A Two-Helix Minibinder on a Plasmid Stabilization System Protein

The starting design was a minibinder that laid two helices against a plasmid stabilization system protein from Planctomycetota. The structures and binding effects described here were all predicted from computer models, and none was measured.

Target sequence, possibly a single domain: MKYTVVWSPTAEAKLAELWLESNDRADLTVAADRIDELLRRDAANVGESRSTVSRILIEPPLAILFDTSSDDRLATVWAVWRWTQEPH

Starting design: SYKRRQYQSLYNQASALLASYQARLAKVSPDSAEGKKLKTEIRLTKEAMKVLAELMDDIDANQ

A model of the two together, with the target as the first chain:
């Protein structure tokens, strides 16, 4: 059974801000769609965590903070950031 | 390691963003809509930084 993916109002608003400010809106849309797919398919096994319920998933050019409930089959995205691995 | 560099890079970006949010919060009423939004962003950014720090510590402890 797939997970239901919900983005908090804060995360949705941040994604919209990032999208409006981006020079490459298509890359952001693709990354957001891929995040939704990864979480919907197998949220319990994606992203990284050690000791908190919160997990980090990096899907360039985005990174998210999310959690899961396996009992409810629910993944909630709480925050999103633009992430680029830019060497200096 | 490669994963450690990814976590460090995101941590550094989050740290800079946190400082920006804190500076903006200092310029508005904490009870305003903007102030409440900034408080939420700060809390979430700190949570992400905590997760990233723990992941990097685990890598360091395991080599």
């Amino acid at each position: 059974m797939k997970y239901t993916v919900v983005w908090s109002p804060t995360a949705e608003a941040k994604l919209a801000e990032l999208w409006l400010e981006s020079n490459d809106r298509a890359d952001l849309t693709v990354a957001a769609d891929r995040i939704d797919e990864l979480l919907r398919r197998d949220a319990a096994n994606v992203g990284e965590s050690r000791s908190t319920v919160s997990r980090i998933l990096i899907e360039p050019p985005l990174a998210i903070l999310f959690d899961t409930s396996s009992d409810d089959r629910l993944a909630t995205v709480w925050a999103v950031w633009r992430w680029t691995q830019e060497p200096h | 390691s490669y994963k450690r560099r990814q976590y460090q890079s995101l941590y550094n970006q989050a740290s800079a963003l946190l400082a920006s949010y804190q500076a903006r919060l200092a310029k508005v009423s904490p009870d305003s809509a903007e102030g409440k939004k900034l408080k939420t962003e700060i809390r979430l950014t700190k949570e992400a930084m905590k997760v990233l720090a723990e992941l990097m510590d685990d890598i360091d402890a395991n080599q």

On the binder's first helix, Q6, Y7, L10 and Q13 covered a patch formed by target I58, A63 and W83, while Y21 hydrogen-bonded to target K14. The second helix ran from target T10 and E17 across a largely nonpolar strand surface that included I56, L65, W78 and W81. It ended at a loop, where binder D58 formed a salt bridge with target R50. Each trial mutated the working design, meaning the best binder so far.

1. Between the starting design and its E47Y variant, the better predicted binder was the starting design. On the second helix, E47 had hydrogen-bonded to target S54 while resting against it and L65. Tyrosine touched both residues but lost the bond, suggesting that a ring was a poor substitute for a well-placed polar group.

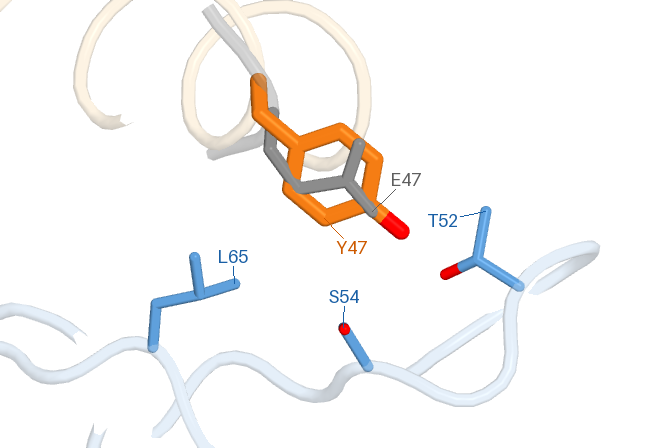
E47Y beside target T52, S54 and L65, with the old side chain in gray, the new one in orange and target residues in blue. Each close-up shows one of several predicted models, with close polar atoms joined by dashes; the text follows the consensus of the predictions, so the two can differ.

2. Predicted binding under L17D, on the first helix, was impaired. The leucine had only grazed target K14 and W81, whereas aspartate formed a salt bridge with the first and a hydrogen bond with the second. These gains did not explain the decline, though stripping water from a carboxylate can cost more than its new bonds repay.

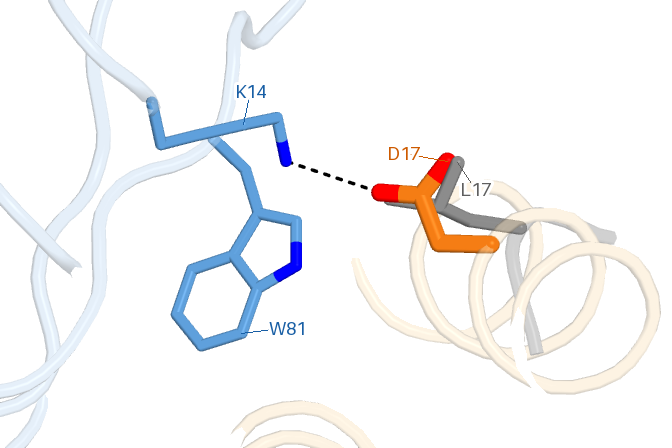
L17D with target K14 and W81.

3. Introducing S9Y and E54L together lowered predicted binding. On the first helix, tyrosine reached target T84, Q85 and E86 and hydrogen-bonded to the T84 backbone, where serine had made little contact. On the second, leucine still lay against target R50 but lacked glutamate's complementary charge. That loss may have outweighed the added contact, but neither mutation was tested alone.

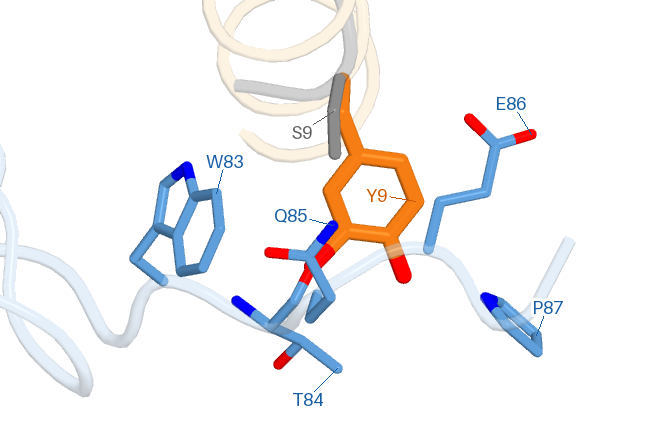
S9Y along the target loop from W83 to P87.

4. The S9H and E47Q variant was set against the working design, and its computed binding was about the same. Histidine lay along target W83 through E86 and bonded to the T84 backbone. Glutamine kept the hydrogen bond to target S54, hinting that this bond mattered more than the charge at binder position 47, although opposing effects could have cancelled. The starting design remained in place.

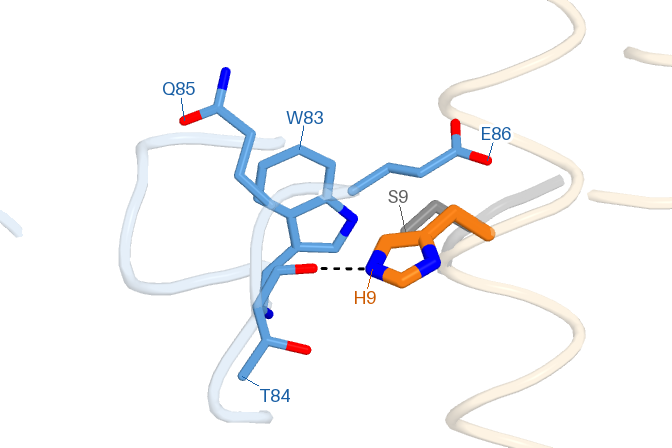
S9H with target W83, T84, Q85 and E86.

5. With L10F included, the binder was expected to outbind the working design. In the first helix, leucine had met target I58, A63 and W83, and phenylalanine extended this contact to I56 and W81. The broader ring probably filled the hydrophobic patch more completely. Binder E41 also gained a salt bridge with target K14, while binder T40 left target T10. L10F was carried forward.

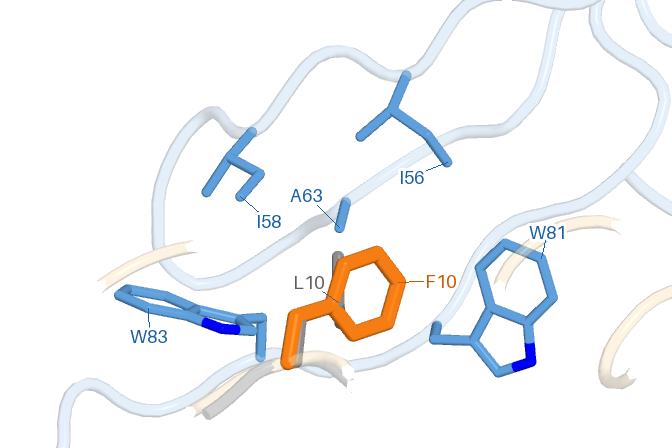
L10F among target I56, I58, A63, W81 and W83.

6. The pairing of Q6I and L17V on the first helix seemed neutral for predicted binding. Isoleucine kept glutamine's contact with target W83 but not with I58, and valine, like leucine, merely brushed target W81. Binder E41 lost its salt bridge without evident cost overall. Neither mutation was kept.

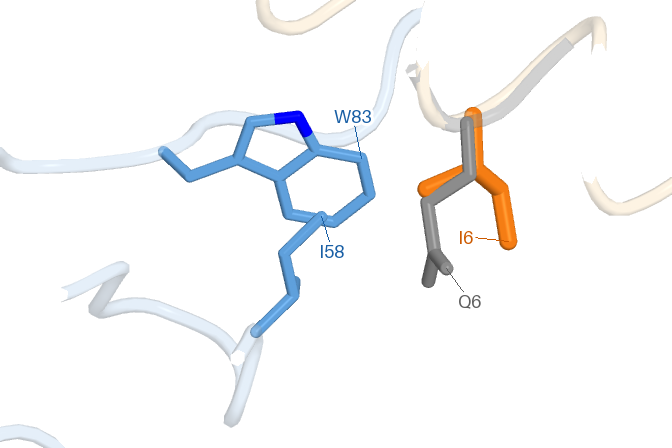
Q6I with target I58 and W83.

7. L17D was tried again, now alongside F10, and of the two designs the working design was the better predicted binder. This time aspartate formed no bonds and only skimmed target W81, as leucine had. Binder Y7 moved from target E48 to I58, and binder Q13 and E41 lost their bonds to target T84 and K14. The penalty may have arisen from these indirect changes.

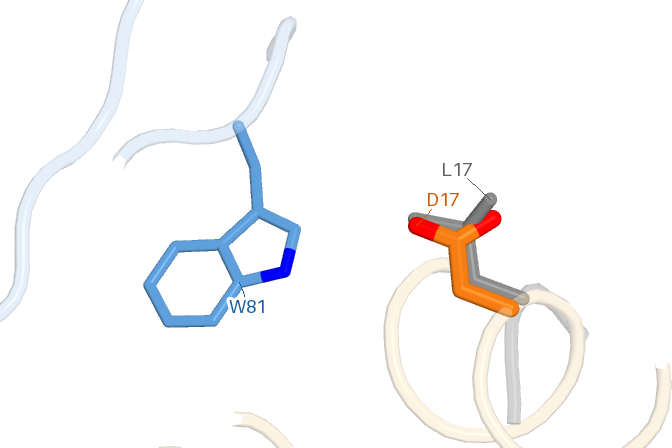
L17D beside target W81.

8. Modelled binding under S15A was preserved. Neither serine nor alanine at this first-helix position made steady contact with the target, so removing the hydroxyl had little to disturb. The working design stayed as it was.

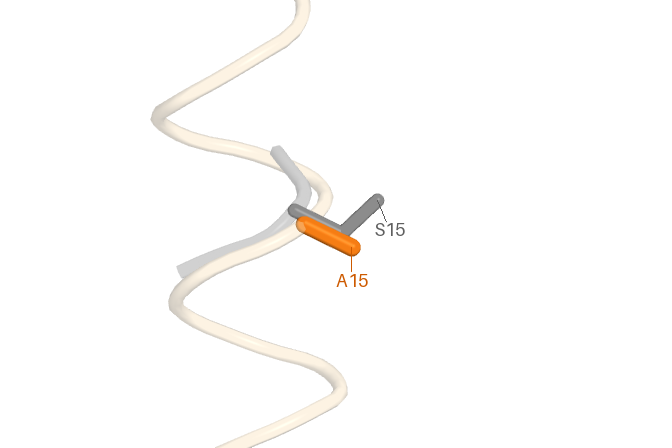
S15A, with no target residue close enough to be drawn.

9. Introducing F10Y left predicted binding essentially intact. Tyrosine held on to target I58 and W83 but gave up I56, A63 and W81, while binder Y2 and Q6 found the target's tail at H88 and E86. Either ring seemed acceptable, perhaps because these new contacts made up for tyrosine's narrower fit. Phenylalanine was retained.

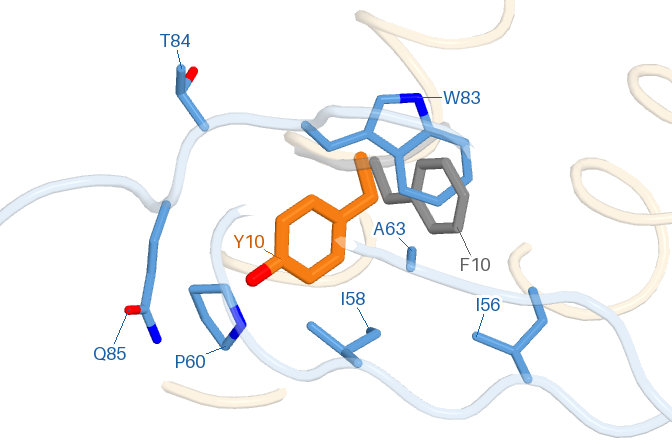
F10Y with target I56, I58, P60, A63, W83, T84 and Q85.

10. When the E41D variant was compared with the working design, its computed binding was indistinguishable. The shorter acid on the second helix lost the salt bridge to target K14 and came only marginally into contact with it and T10. Binder Y21 also lost its hydrogen bond to that lysine, which suggested that these bonds contributed little. The mutation was not adopted.

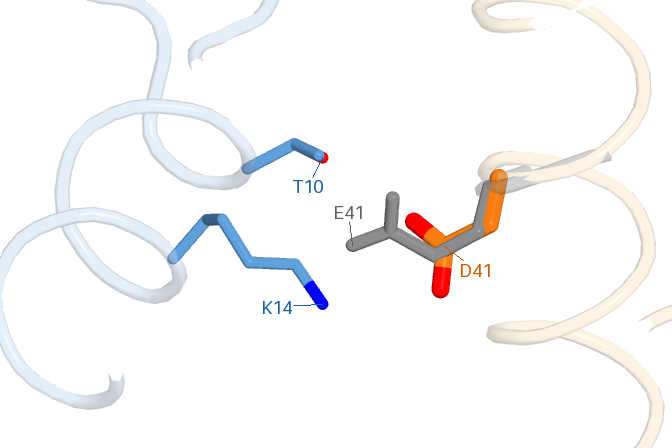
E41D with target T10 and K14.

11. Carrying Q13D and T45L, the binder was expected to underperform the working design. Aspartate on the first helix lost glutamine's hydrogen bond to the target T84 backbone, while leucine on the second pressed against target W81, which threonine had scarcely reached. Binder Y21 and K37 also lost their bonds to target K14 and E17. The polar losses may have dominated, but the two mutations could not be judged separately.

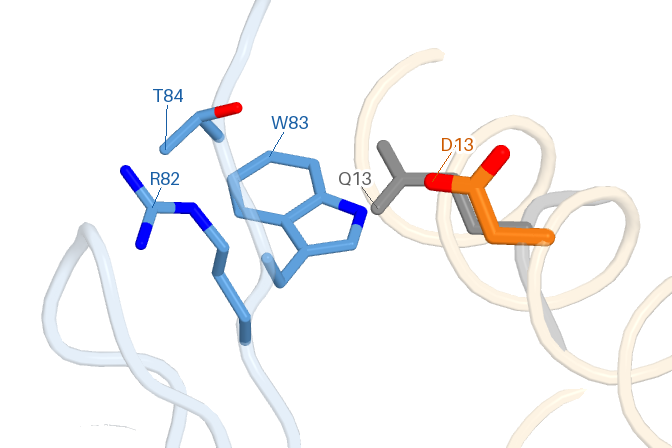
Q13D with target R82, W83 and T84.

12. The combination of L17D and E41D appeared to help predicted binding, and both were carried forward. The pose shifted: D17 had no steady target contact, and D41 hydrogen-bonded to target T10 in place of the salt bridge with K14. Binder Y2 engaged the backbone of target T84 and Q85, while binder Q6, Y7 and F10 each gave up a contact. On the same background, L17D alone had been unfavorable and E41D neutral, so the gain belonged to the pair, probably through the new pose.

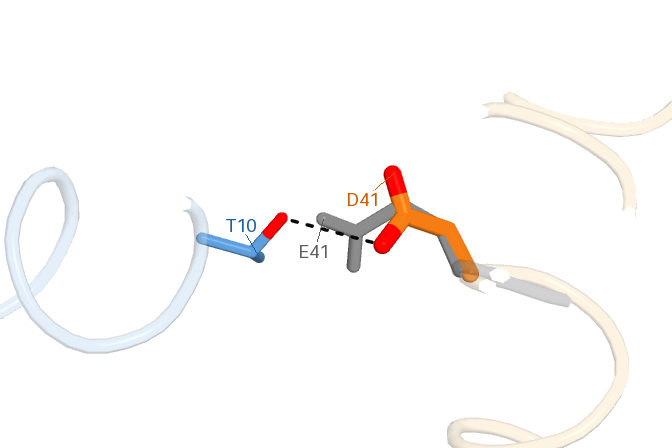
E41D beside target T10, with the old binder laid onto the new pose.

13. Of the working design and its F10D variant, the working design was by far the better predicted binder. Phenylalanine had nestled against target A63, W81, R82 and W83, but with aspartate the binder could not be placed reliably. A small, charged side chain presumably could not cover a patch that had accepted leucine and both aromatic rings.

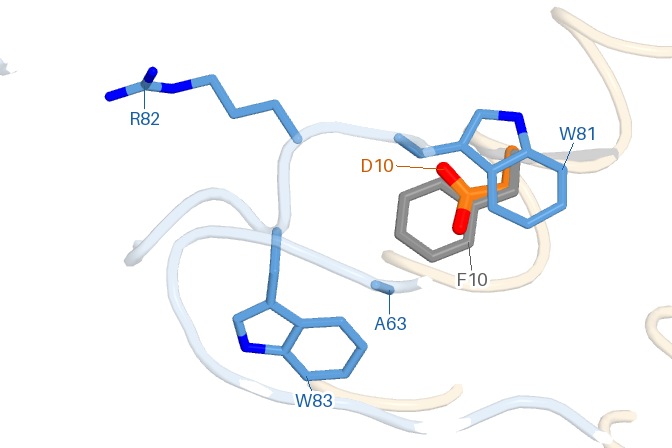
F10D with target A63, W81, R82 and W83, the variant laid onto the earlier design's pose.

14. Predicted binding under L44S was improved. Serine on the second helix touched target W78, just as leucine had, and nearby binder residues gained contacts: T40 with target W78, D41 with T10 and A48 with L65. The smaller side chain may have let the helix settle more closely. L44S joined the working design.

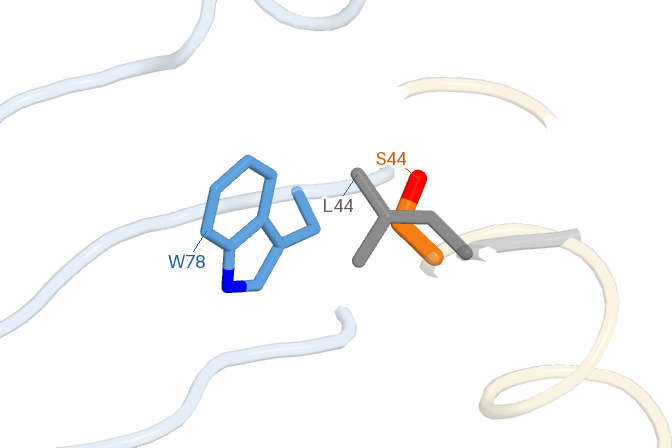
L44S beside target W78.

15. Introducing A48D and V51Y lowered predicted binding sharply. On the second helix, alanine had fitted against target L65 and W81, and valine against target T52, S54, I56 and L65. The variant had no dependable pose. A buried charge, an oversized ring or both could have disrupted this close fit.

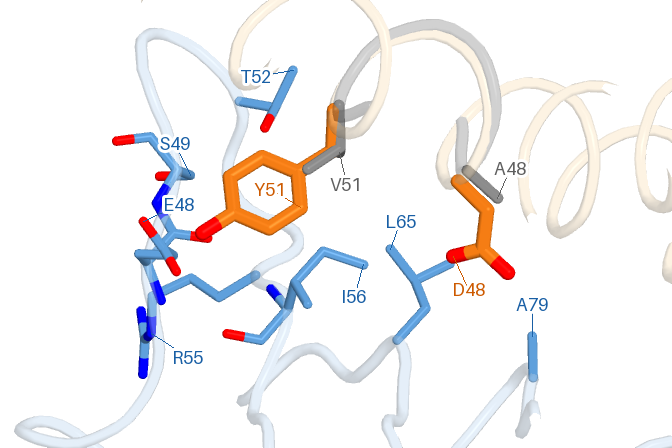
V51Y and A48D with target E48, S49, T52, R55, I56, L65 and A79, the variant laid onto the earlier design's pose.

16. The L55W and D57L variant was weighed against the working design, and its computed binding was far inferior. Late in the second helix, tryptophan kept leucine's contacts with target E48, S49 and I56, added R50 and R55, and hydrogen-bonded to target T52. L57 lost aspartate's faint contact with target R50. The pose shifted, and despite new contacts on the first helix, binder Y2 lost its backbone bonds to target T84 and Q85. The bulky indole may have displaced the binder, though its effect was not isolated.

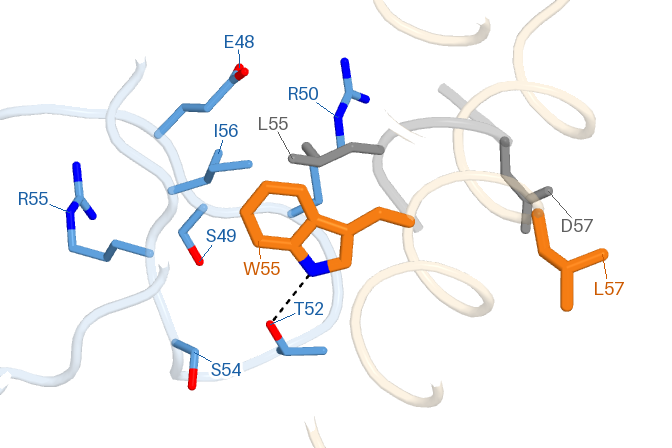
L55W and D57L with target E48, S49, R50, T52, S54, R55 and I56.

17. With Y2N included, the binder was expected to fall far short of the working design. At the start of the first helix, tyrosine had stretched along target W83 through P87 and hydrogen-bonded to the backbone of T84 and Q85. Asparagine made no steady contact, which suggested that the large aromatic residue had been anchoring this end.

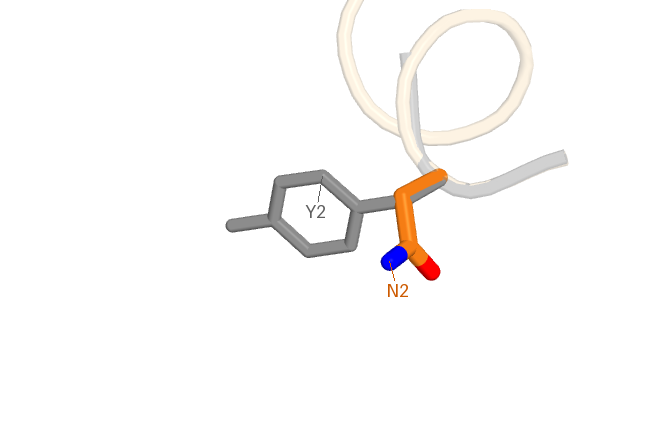
Y2N, with the old binder laid onto the new pose and no target residue close enough to be drawn.

The best design overall came from trial 14 and carried L10F, L17D, E41D and L44S. It had a confidently modelled interface and was predicted to bind far better than the starting design.

Final design: SYKRRQYQSFYNQASADLASYQARLAKVSPDSAEGKKLKTDIRSTKEAMKVLAELMDDIDANQ

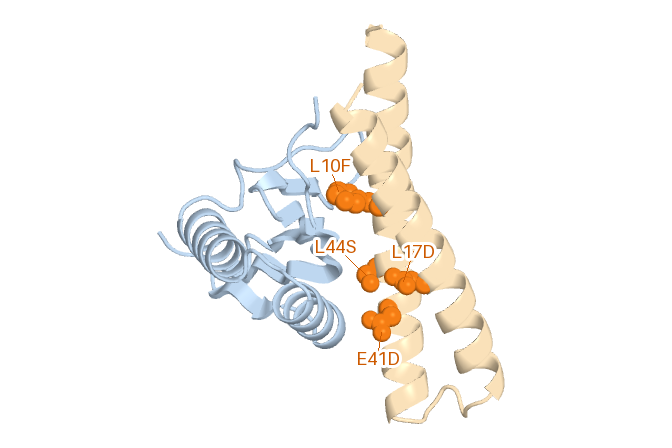
The whole final complex, with the target in pale blue, the binder in pale orange and side chains that differ from the start as orange spheres.

On the binder's first helix, the predictions favored an aromatic ring at position 10 against target W81 and W83, and tyrosine at position 2 along the loop that follows. On the second, they favored a small residue at 44 beside target W78, and retention of compact, nonpolar A48, V51 and L55 across target L65 and I56, though those three were changed only in paired mutations.

Among polar residues, the preferred models had a hydrogen-bonding side chain at binder position 47 for target S54, and acids at 54 and 58 beside target R50, the latter never varied. Aspartates at binder positions 17 and 41 were favored only together. The changes to avoid were charge at binder position 10, a short replacement for Y2 and, less certainly, charge or bulk on the second helix's close-fitting face. Added contacts did not reliably improve predicted binding, and the most suitable side chains appeared to be those that let both helices stay seated.